# Shaping a minibinder against a DUF559 protein

A lone glutamate sits among the isoleucines, serines and basic residues of this binding site. It belongs to a DUF559 domain-containing protein from an unclassified Caudoviricetes virus, the target of our 71-residue, three-helix minibinder. All structures and binding effects here come from computation, and none is measured.

Target sequence: MLEPYRINSQIKSPKAKRKAKSSSISKSISAKTILEAELKRVIEFVCEHRFHKTRKWRLDYFIPSLKIGIELHGGVHSNGRHTRGAGFTEDREKMNEAMIAGILVLEVTTEQVKNGKAISMIKRAIETRRHELCKDK

Starting binder: NLKREARELVKEALRQLNRYLKTESPKERRKLERLIERLKRMAKKFKRRNKKAHKQLVQFVSILERIAEPQ

Here is the predicted structure of the unmutated complex.
């Protein structure tokens, strides 16, 4: 007795309802736009600041008067550069070298920028650094 | 359609946000504030009808309010 070879038939599934094109009612405002608008109201800053003699590292933002650096991280839930491998090690080296150079580095996420926690933390850092500088006068 | 109305209002607010960020003028800030108030009313219309749309508009309004806050 032979069992017939079962051809892998194309069993028609129920036709999936064509999903109406999703039209989100909100467009996102980029975290970069939000943060730059908020910082502009608070203190003078520069973008893409270089702090190392030989390495091409840049901080996303830098406050020269207080030596505060700000890194904006876009993908905290991905297996991207910041979470594994040689990129992770280089990022740790970058942050350490910035701090050795006397830069107070704050690392914030796009979520924190959008919910207002990032600017709140940055303002606290500014206030603390100003107070520290005025202590000896 | 309420969703279409909301999408058009969001687009209008983004255009006004860009004008305000470029000029930083009190006139453009006031126009942005009017749109923020319209967005708040729109968000309220979704509160029982569409929780996702409601949350999206509330967050969008919150961001605009922080940017438009007077010095």
């Amino acid at each position: 007795m032979l069992e017939p070879y079962r051809i892998n038939s194309q069993i028609k599934s129920p036709k999936a309802k064509r999903k109406a094109k999703s039209s989100s009612i909100s467009k996102s405002i980029s975290a970069k736009t939000i943060l730059e608008a908020e910082l502009k109201r608070v203190i003078e800053f520069v973008c893409e600041h270089r702090f190392h003699k030989t390495r091409k590292w840049r901080l996303d933002y830098f406050i020269p008067s207080l030596k505060i650096g700000i890194e904006l991280h876009g993908g905290v839930h991905s297996n991207g550069r910041h979470t594994r491998g040689a990129g992770f090690t280089e990022d740790r080296e970058k942050m350490n070298e910035a701090m050795i150079a006397g830069i107070l580095v704050l690392e914030v996420t796009t979520e924190q920028v959008k919910n207002g926690k990032a600017i709140s933390m940055i303002k606290r850092a500014i206030e603390t650094r100003r107070h520290e500088l005025c202590k000896d006068k | 359609n309420l969703k279409r109305e909301a999408r058009e209002l969001v687009k209008e607010a983004l255009r006004q946000l860009n004008r305000y960020l470029k000029t930083e003028s009190p006139k453009e800030r006031r126009k942005l504030e009017r749109l923020i108030e319209r967005l708040k009313r729109m968000a309220k219309k979704f509160k029982r009808r569409n929780k996702k749309a409601h949350k999206q508009l509330v967050q969008f309004v919150s961001i605009l309010e922080r940017i438009a806050e007077p010095q």

That glutamate, the target's Glu38, forms a salt bridge with binder Arg66. The binder's first and third helices cover target Ile25 and Ile29, while its tail runs past target Arg41. Mutations always refer to the binder, and each design is compared with the parent, the best design so far.

## 1. K3L/Q56L/F60V

What is the predicted binding outcome of K3L/Q56L/F60V?

Result: Impaired binding. Leu3 only brushes target Ile25, Leu56 settles against Ser26, and Val60 keeps phenylalanine's contact with Ile29. The binder shifts, losing the salt bridge from its Glu24 to target Lys40. The smaller valine may fill the interface less well.

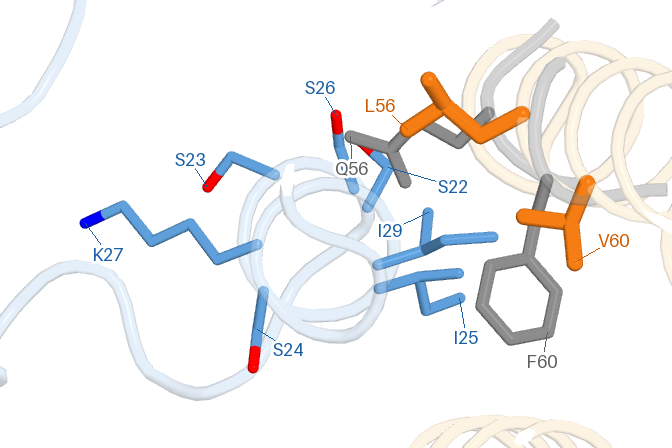
Q56L/F60V near target Ile25, Ser26 and Ile29, with old side chains gray, new ones orange and target residues blue. These views use one predicted model apiece and draw its polar contacts as dashes; some don't hold up in repeat predictions, and the text doesn't count them.

## 2. Q56N/I67K

Is predicted binding preserved, improved or reduced following Q56N/I67K?

Result: Greatly reduced, with no reliable placement of the binder. In the parent's third helix, Gln56 grazes target Ser24 through Ser26, while Ile67 rests on Ile34 and Ala37. A charged lysine probably suits that nonpolar patch poorly.

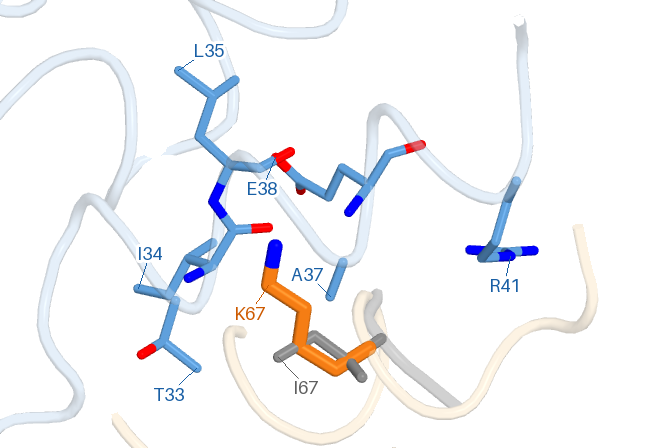
I67K overlaid on the parent's pose, near target Ile34, Ala37 and Glu38.

## 3. L14V/E24M/F60L

Is L14V/E24M/F60L expected to impair binding?

Result: No, binding is left about intact. Val14 and Leu60 both retain contact with target Ile29, suggesting it accepts different hydrophobic partners. Met24 gives up the Lys40 salt bridge with no evident net cost.

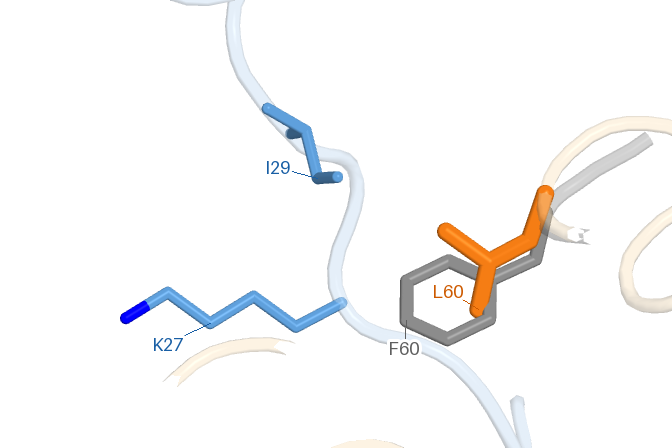
F60L beside target Lys27 and Ile29.

## 4. Q56G/L57I

Does Q56G/L57I improve modelled complementarity with the target?

Result: No, predicted binding worsens. Leu57 sits snugly against target Ile25, but its differently branched isomer only skims it. Gly56 offers no side chain and may also loosen the third helix.

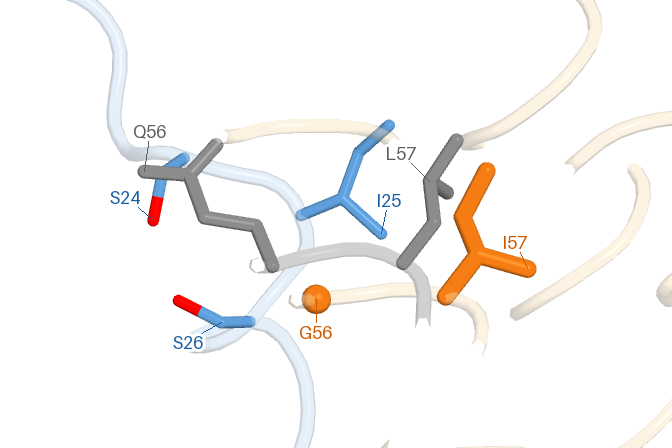
Q56G/L57I facing target Ser24, Ile25 and Ser26.

## 5. L14A/Q56E/E69A

Does L14A/Q56E/E69A strengthen predicted binding?

Result: Yes, and this design becomes the parent. Glu56 lies against target Ile25, which glutamine only grazed. Ala14 trades Ile29 for Ser28, and Ala69 keeps its backbone hydrogen bond to Arg41. Binder Leu21 and Gln59 also reach target Ala37 and Lys114, respectively. Closer packing may explain the gain, though no single mutation can claim it.

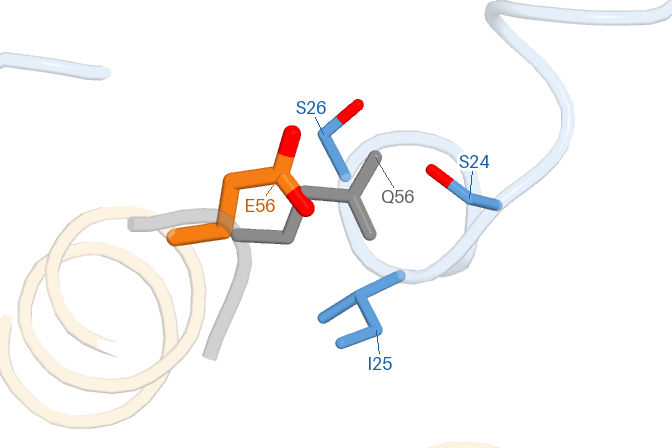
Q56E beside target Ser24, Ile25 and Ser26.

## 6. E24A/I63A/I67T

How does E24A/I63A/I67T affect predicted binding?

Result: Binding is badly impaired. Ala24 drops the Lys40 salt bridge, Ala63 keeps target Ile34 but loses Lys114, and Thr67 slips from Ile34 toward Glu38. Since design 3 tolerates losing that bridge, the two shrunken isoleucines are the likelier cause.

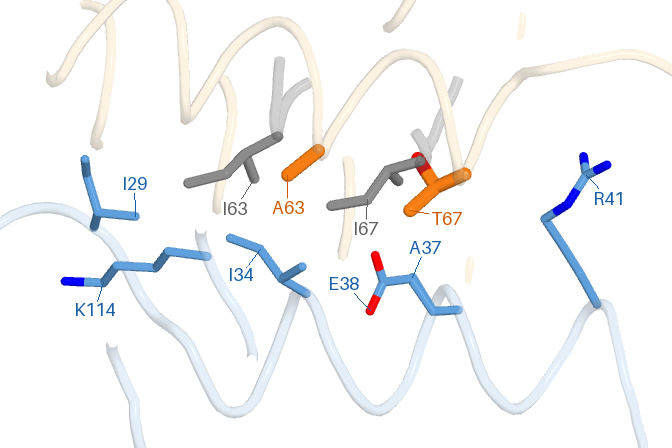
I63A/I67T near target Ile34, Ala37, Glu38 and Lys114.

## 7. A6Y/P70W

Does A6Y/P70W preserve, improve or reduce predicted binding?

Result: It reduces binding. Tyr6, in the first helix, meets target Ile25 as faintly as alanine does, and Trp70 loses proline's light touch on Arg41. Neither ring adds packing, and binder Arg66 loses its backbone hydrogen bond to Arg41.

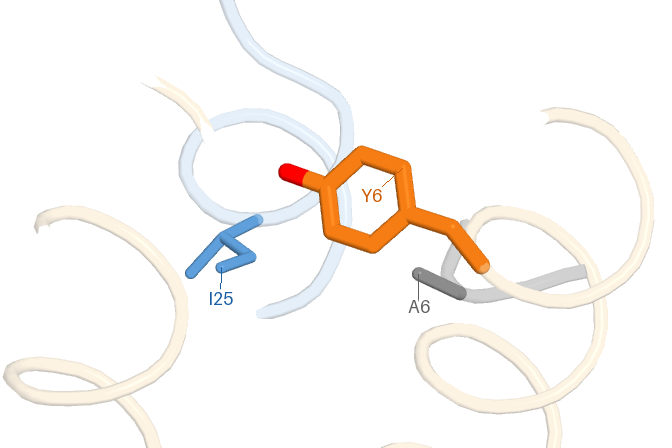
A6Y beside target Ile25.

## 8. A68I/A69W/Q71H

Does A68I/A69W/Q71H impair modelled binding?

Result: Yes. All three positions, at the binder's end, lose touch with target Arg41, including the backbone hydrogen bond from position 69. His71 instead brushes Lys123, and binder Ile67 leaves Ile34. The added bulk may unsettle the tail.

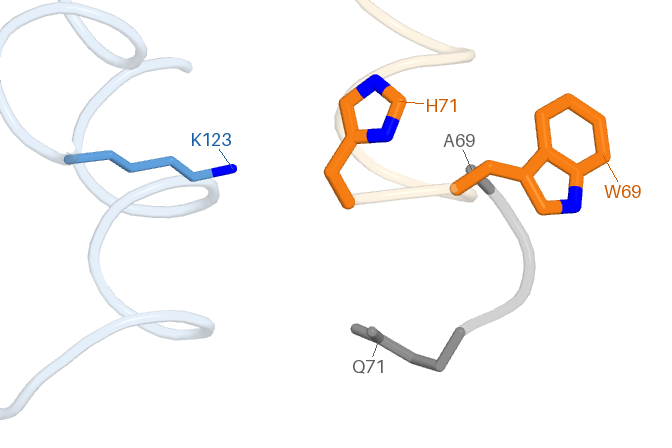
A69W/Q71H near target Lys123, with the parent overlaid on the new pose.

## 9. E24R/Q59K

Is E24R/Q59K predicted to give a more complementary interface?

Result: No, binding worsens sharply. Arg24 replaces the loop's salt bridge to target Lys40 with a positive charge close to Arg41. Lys59 loses glutamine's contact with Lys114. Both mutations add positive charge near basic target residues, so repulsion is a plausible cause.

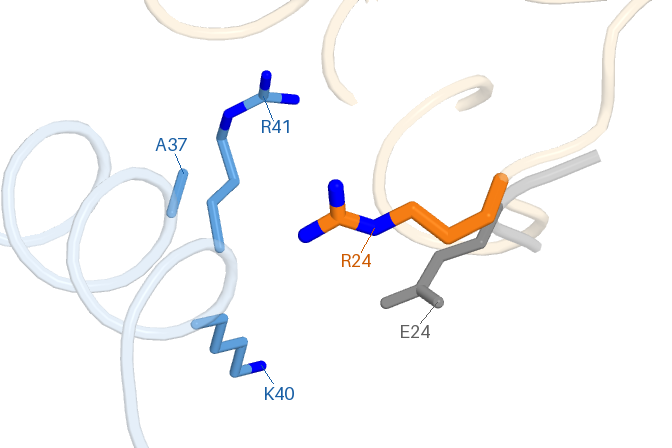
E24R near target Lys40 and Arg41.

## 10. L17V/R66Y

Is L17V/R66Y expected to strengthen binding?

Result: No, binding gets much weaker and the binder shifts. Val17 loses leucine's hold on target Ile29. Tyr66 leans on Glu38, but arginine's salt bridge is gone, as are its hydrogen bonds to the backbone of Val113 and Lys114. A neutral ring is a poor substitute for a charged group with several hydrogen-bond donors.

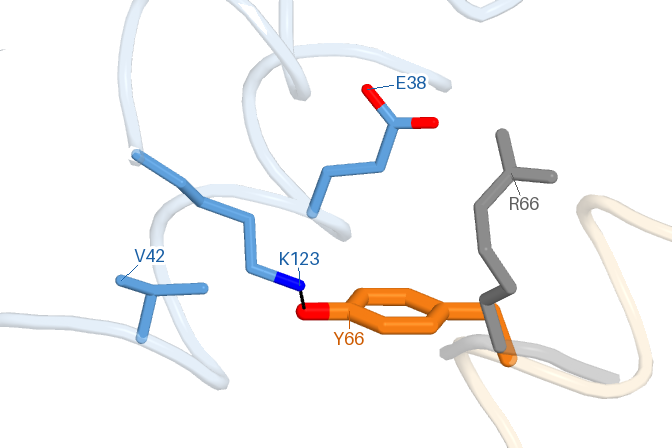
R66Y near target Glu38, Val42 and Lys123, with the parent overlaid on the new pose.

## 11. A6G/Q71W

What binding outcome is predicted for A6G/Q71W?

Result: Impaired binding. Trp71 makes fuller contact with target Arg41 than glutamine does, but Gly6 loses Ile25 and may destabilise its helix. Binder Arg66 again gives up its backbone hydrogen bond to Arg41.

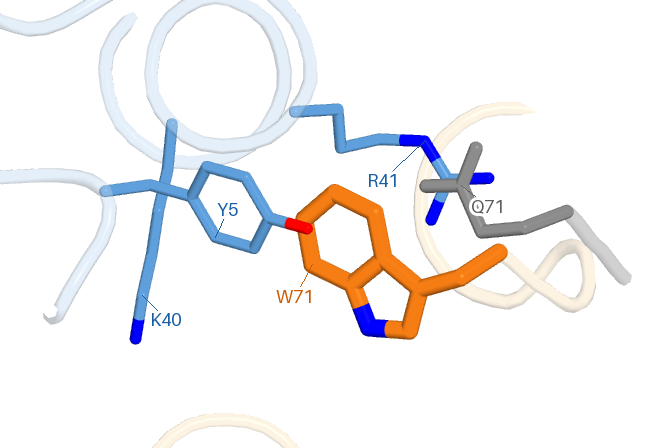
Q71W near target Lys40 and Arg41, with the parent overlaid on the new pose.

## 12. E24G/A53M

Is modelled binding preserved, improved or reduced after E24G/A53M?

Result: Improved, making this the new parent. Ala53 has no lasting target contact, whereas the longer methionine reaches from the third helix to target Ile25. Gly24 forfeits the Lys40 salt bridge. The extra hydrophobic cover is a likely benefit, although glycine could also help the loop turn.

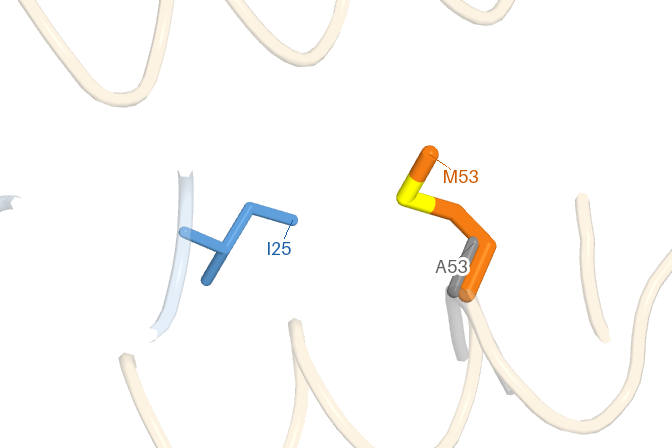
A53M beside target Ile25.

## 13. L21N/F60T

Does L21N/F60T impair predicted binding?

Result: Yes. Asn21 stays against target Ala37 and adds hydrogen bonds with Thr33 and Lys40. However, Thr60 only skims Ile25 and Ile29, both of which phenylalanine covers, and binder Leu17 leaves Ile29. The polar gains apparently cannot repay the lost packing.

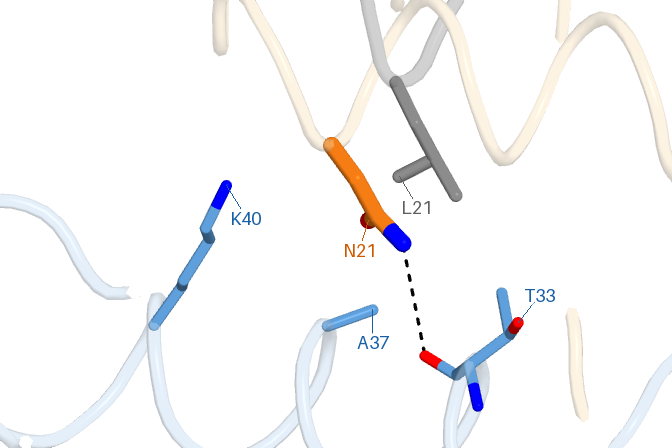
L21N near target Thr33, Ala37 and Lys40.

## 14. E56K/R66E/I67E

Does E56K/R66E/I67E improve the modelled fit?

Result: No, predicted binding is far worse, and the binder finds no dependable position. In the parent, Glu56 hydrogen-bonds to target Ser23, Arg66 pairs with Glu38, and Ile67 covers Ile34. The mutations would reverse two charges and bring acids close to Glu38, probably causing repulsion.

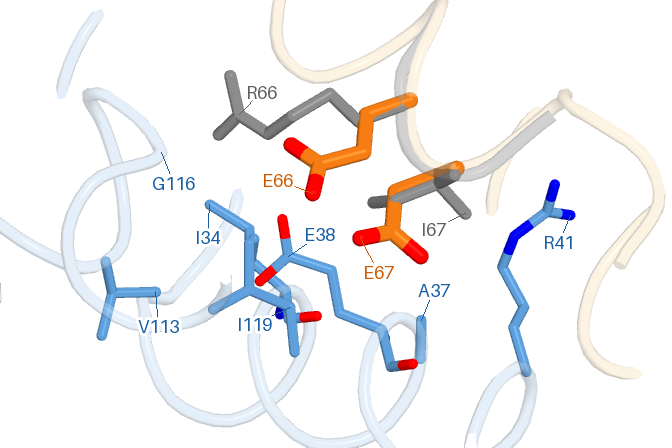
R66E/I67E overlaid on the parent's pose, near target Ile34, Glu38 and Arg41.

## 15. K22A/K51R/A68I

Does K22A/K51R/A68I strengthen computed binding?

Result: No, it stays about the same. Positions 22 and 51 remain off the interface, and Ile68 grazes target Arg41 as alanine does. That tolerance hints that the other two mutations matter more in design 8. The parent is kept.

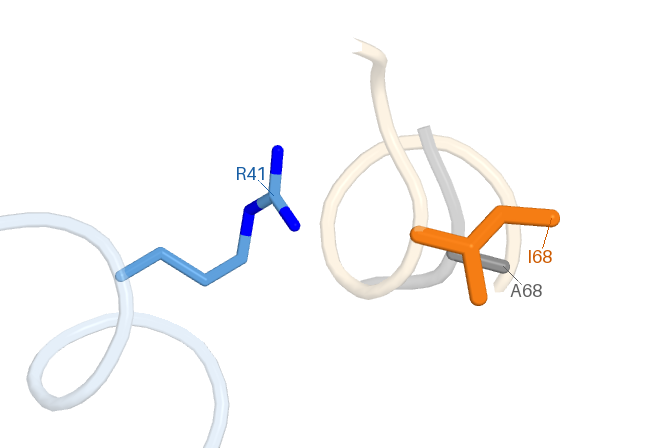
A68I beside target Arg41.

## 16. N1S/L32V

What does N1S/L32V do to predicted binding?

Result: Binding is essentially unchanged. Neither the binder's first residue nor position 32, in its second helix, engages the target before or after mutation.

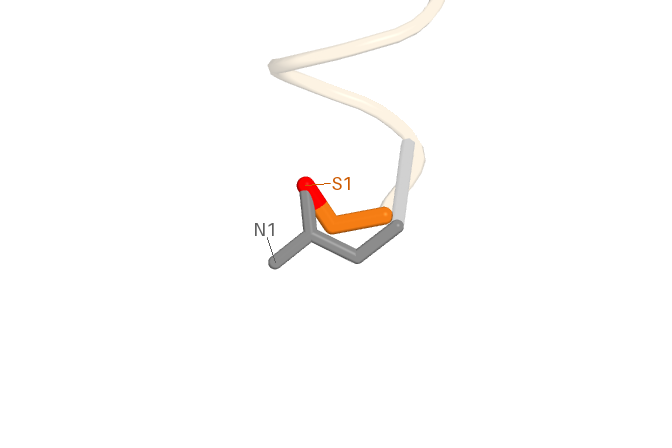
N1S, with no target residue close enough to draw.

## 17. E5R/E37R/K51R

Following E5R/E37R/K51R, is predicted binding preserved, improved or reduced?

Result: Preserved. These positions, one on each helix, make no sustained target contact with either side chain. Set beside design 9, this suggests that the location of added positive charge matters more than its amount.

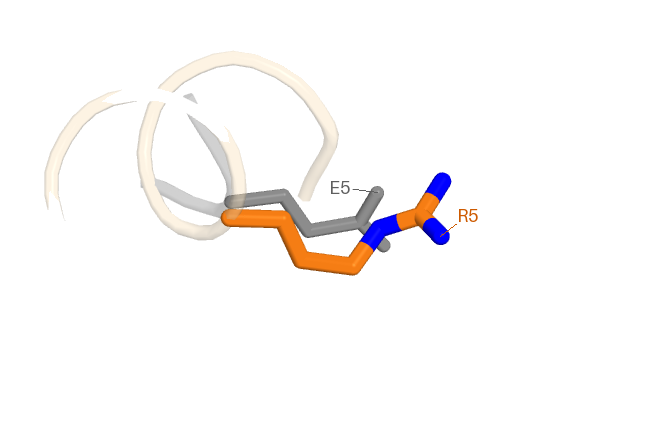
E5R, with no target residue within drawing range.

## 18. V10I/I63M/R66Q

Is V10I/I63M/R66Q predicted to impair binding?

Result: Yes, severely, leaving no trustworthy binding arrangement. In the parent, Val10 contacts target Ile25, and Ile63 contacts Ile34 and Lys114. Both replacements stay hydrophobic, whereas glutamine cannot form Arg66's salt bridge to Glu38. That makes R66Q the leading suspect, though it is not tested alone.

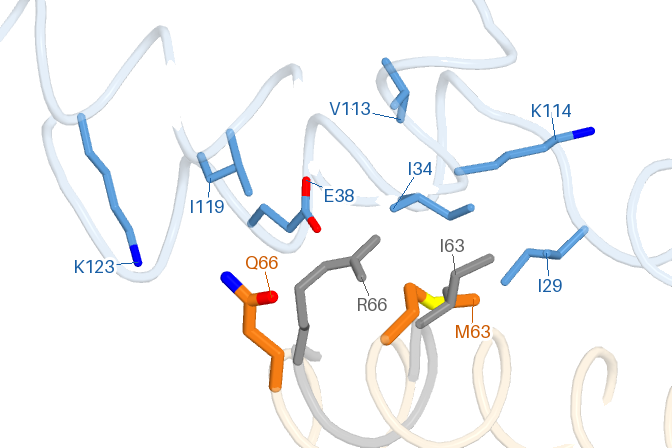
I63M/R66Q near target Ile34, Glu38, Val113 and Lys114.

## The best design

Design 12 is the best overall, carrying L14A/E24G/A53M/Q56E/E69A. Its predicted binding is far better than the starting binder's, and its interface is modelled with confidence.

Final binder: NLKREARELVKEAARQLNRYLKTGSPKERRKLERLIERLKRMAKKFKRRNKKMHKELVQFVSILERIAAPQ

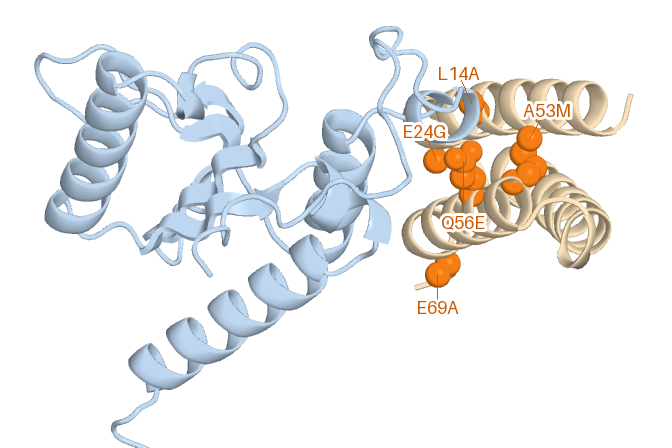
The final complex, with the target pale blue, the binder pale orange and side chains that differ from the start as orange spheres.

## What this target wants

The predictions favor broad hydrophobic cover of target Ile25 and Ile29. Binder Val10, Met53 and Leu57 surround Ile25, Leu17 meets Ile29, and Phe60 spans both. Position 60 appears to need a large nonpolar side chain, with leucine tolerated. Nearby, Glu56 adds packing and a hydrogen bond to target Ser23.

Along the target's Ile34 and Ala37, they favor isoleucines at binder positions 63 and 67 and leucine at 21. They also favor arginine at 66, linking target Glu38 to the backbone of Val113 and Lys114. Every design that replaces residue 63, 66 or 67 is predicted to bind far worse, though each carries other mutations too.

Target Arg41 is held through the binder's backbone at positions 66, 67 and 69, while the Lys40 salt bridge appears dispensable. The predictions argue against tryptophans in the tail, glycine at helical positions 6 and 56, charged residues at 67, and new positive charge facing target Arg41 or Lys114.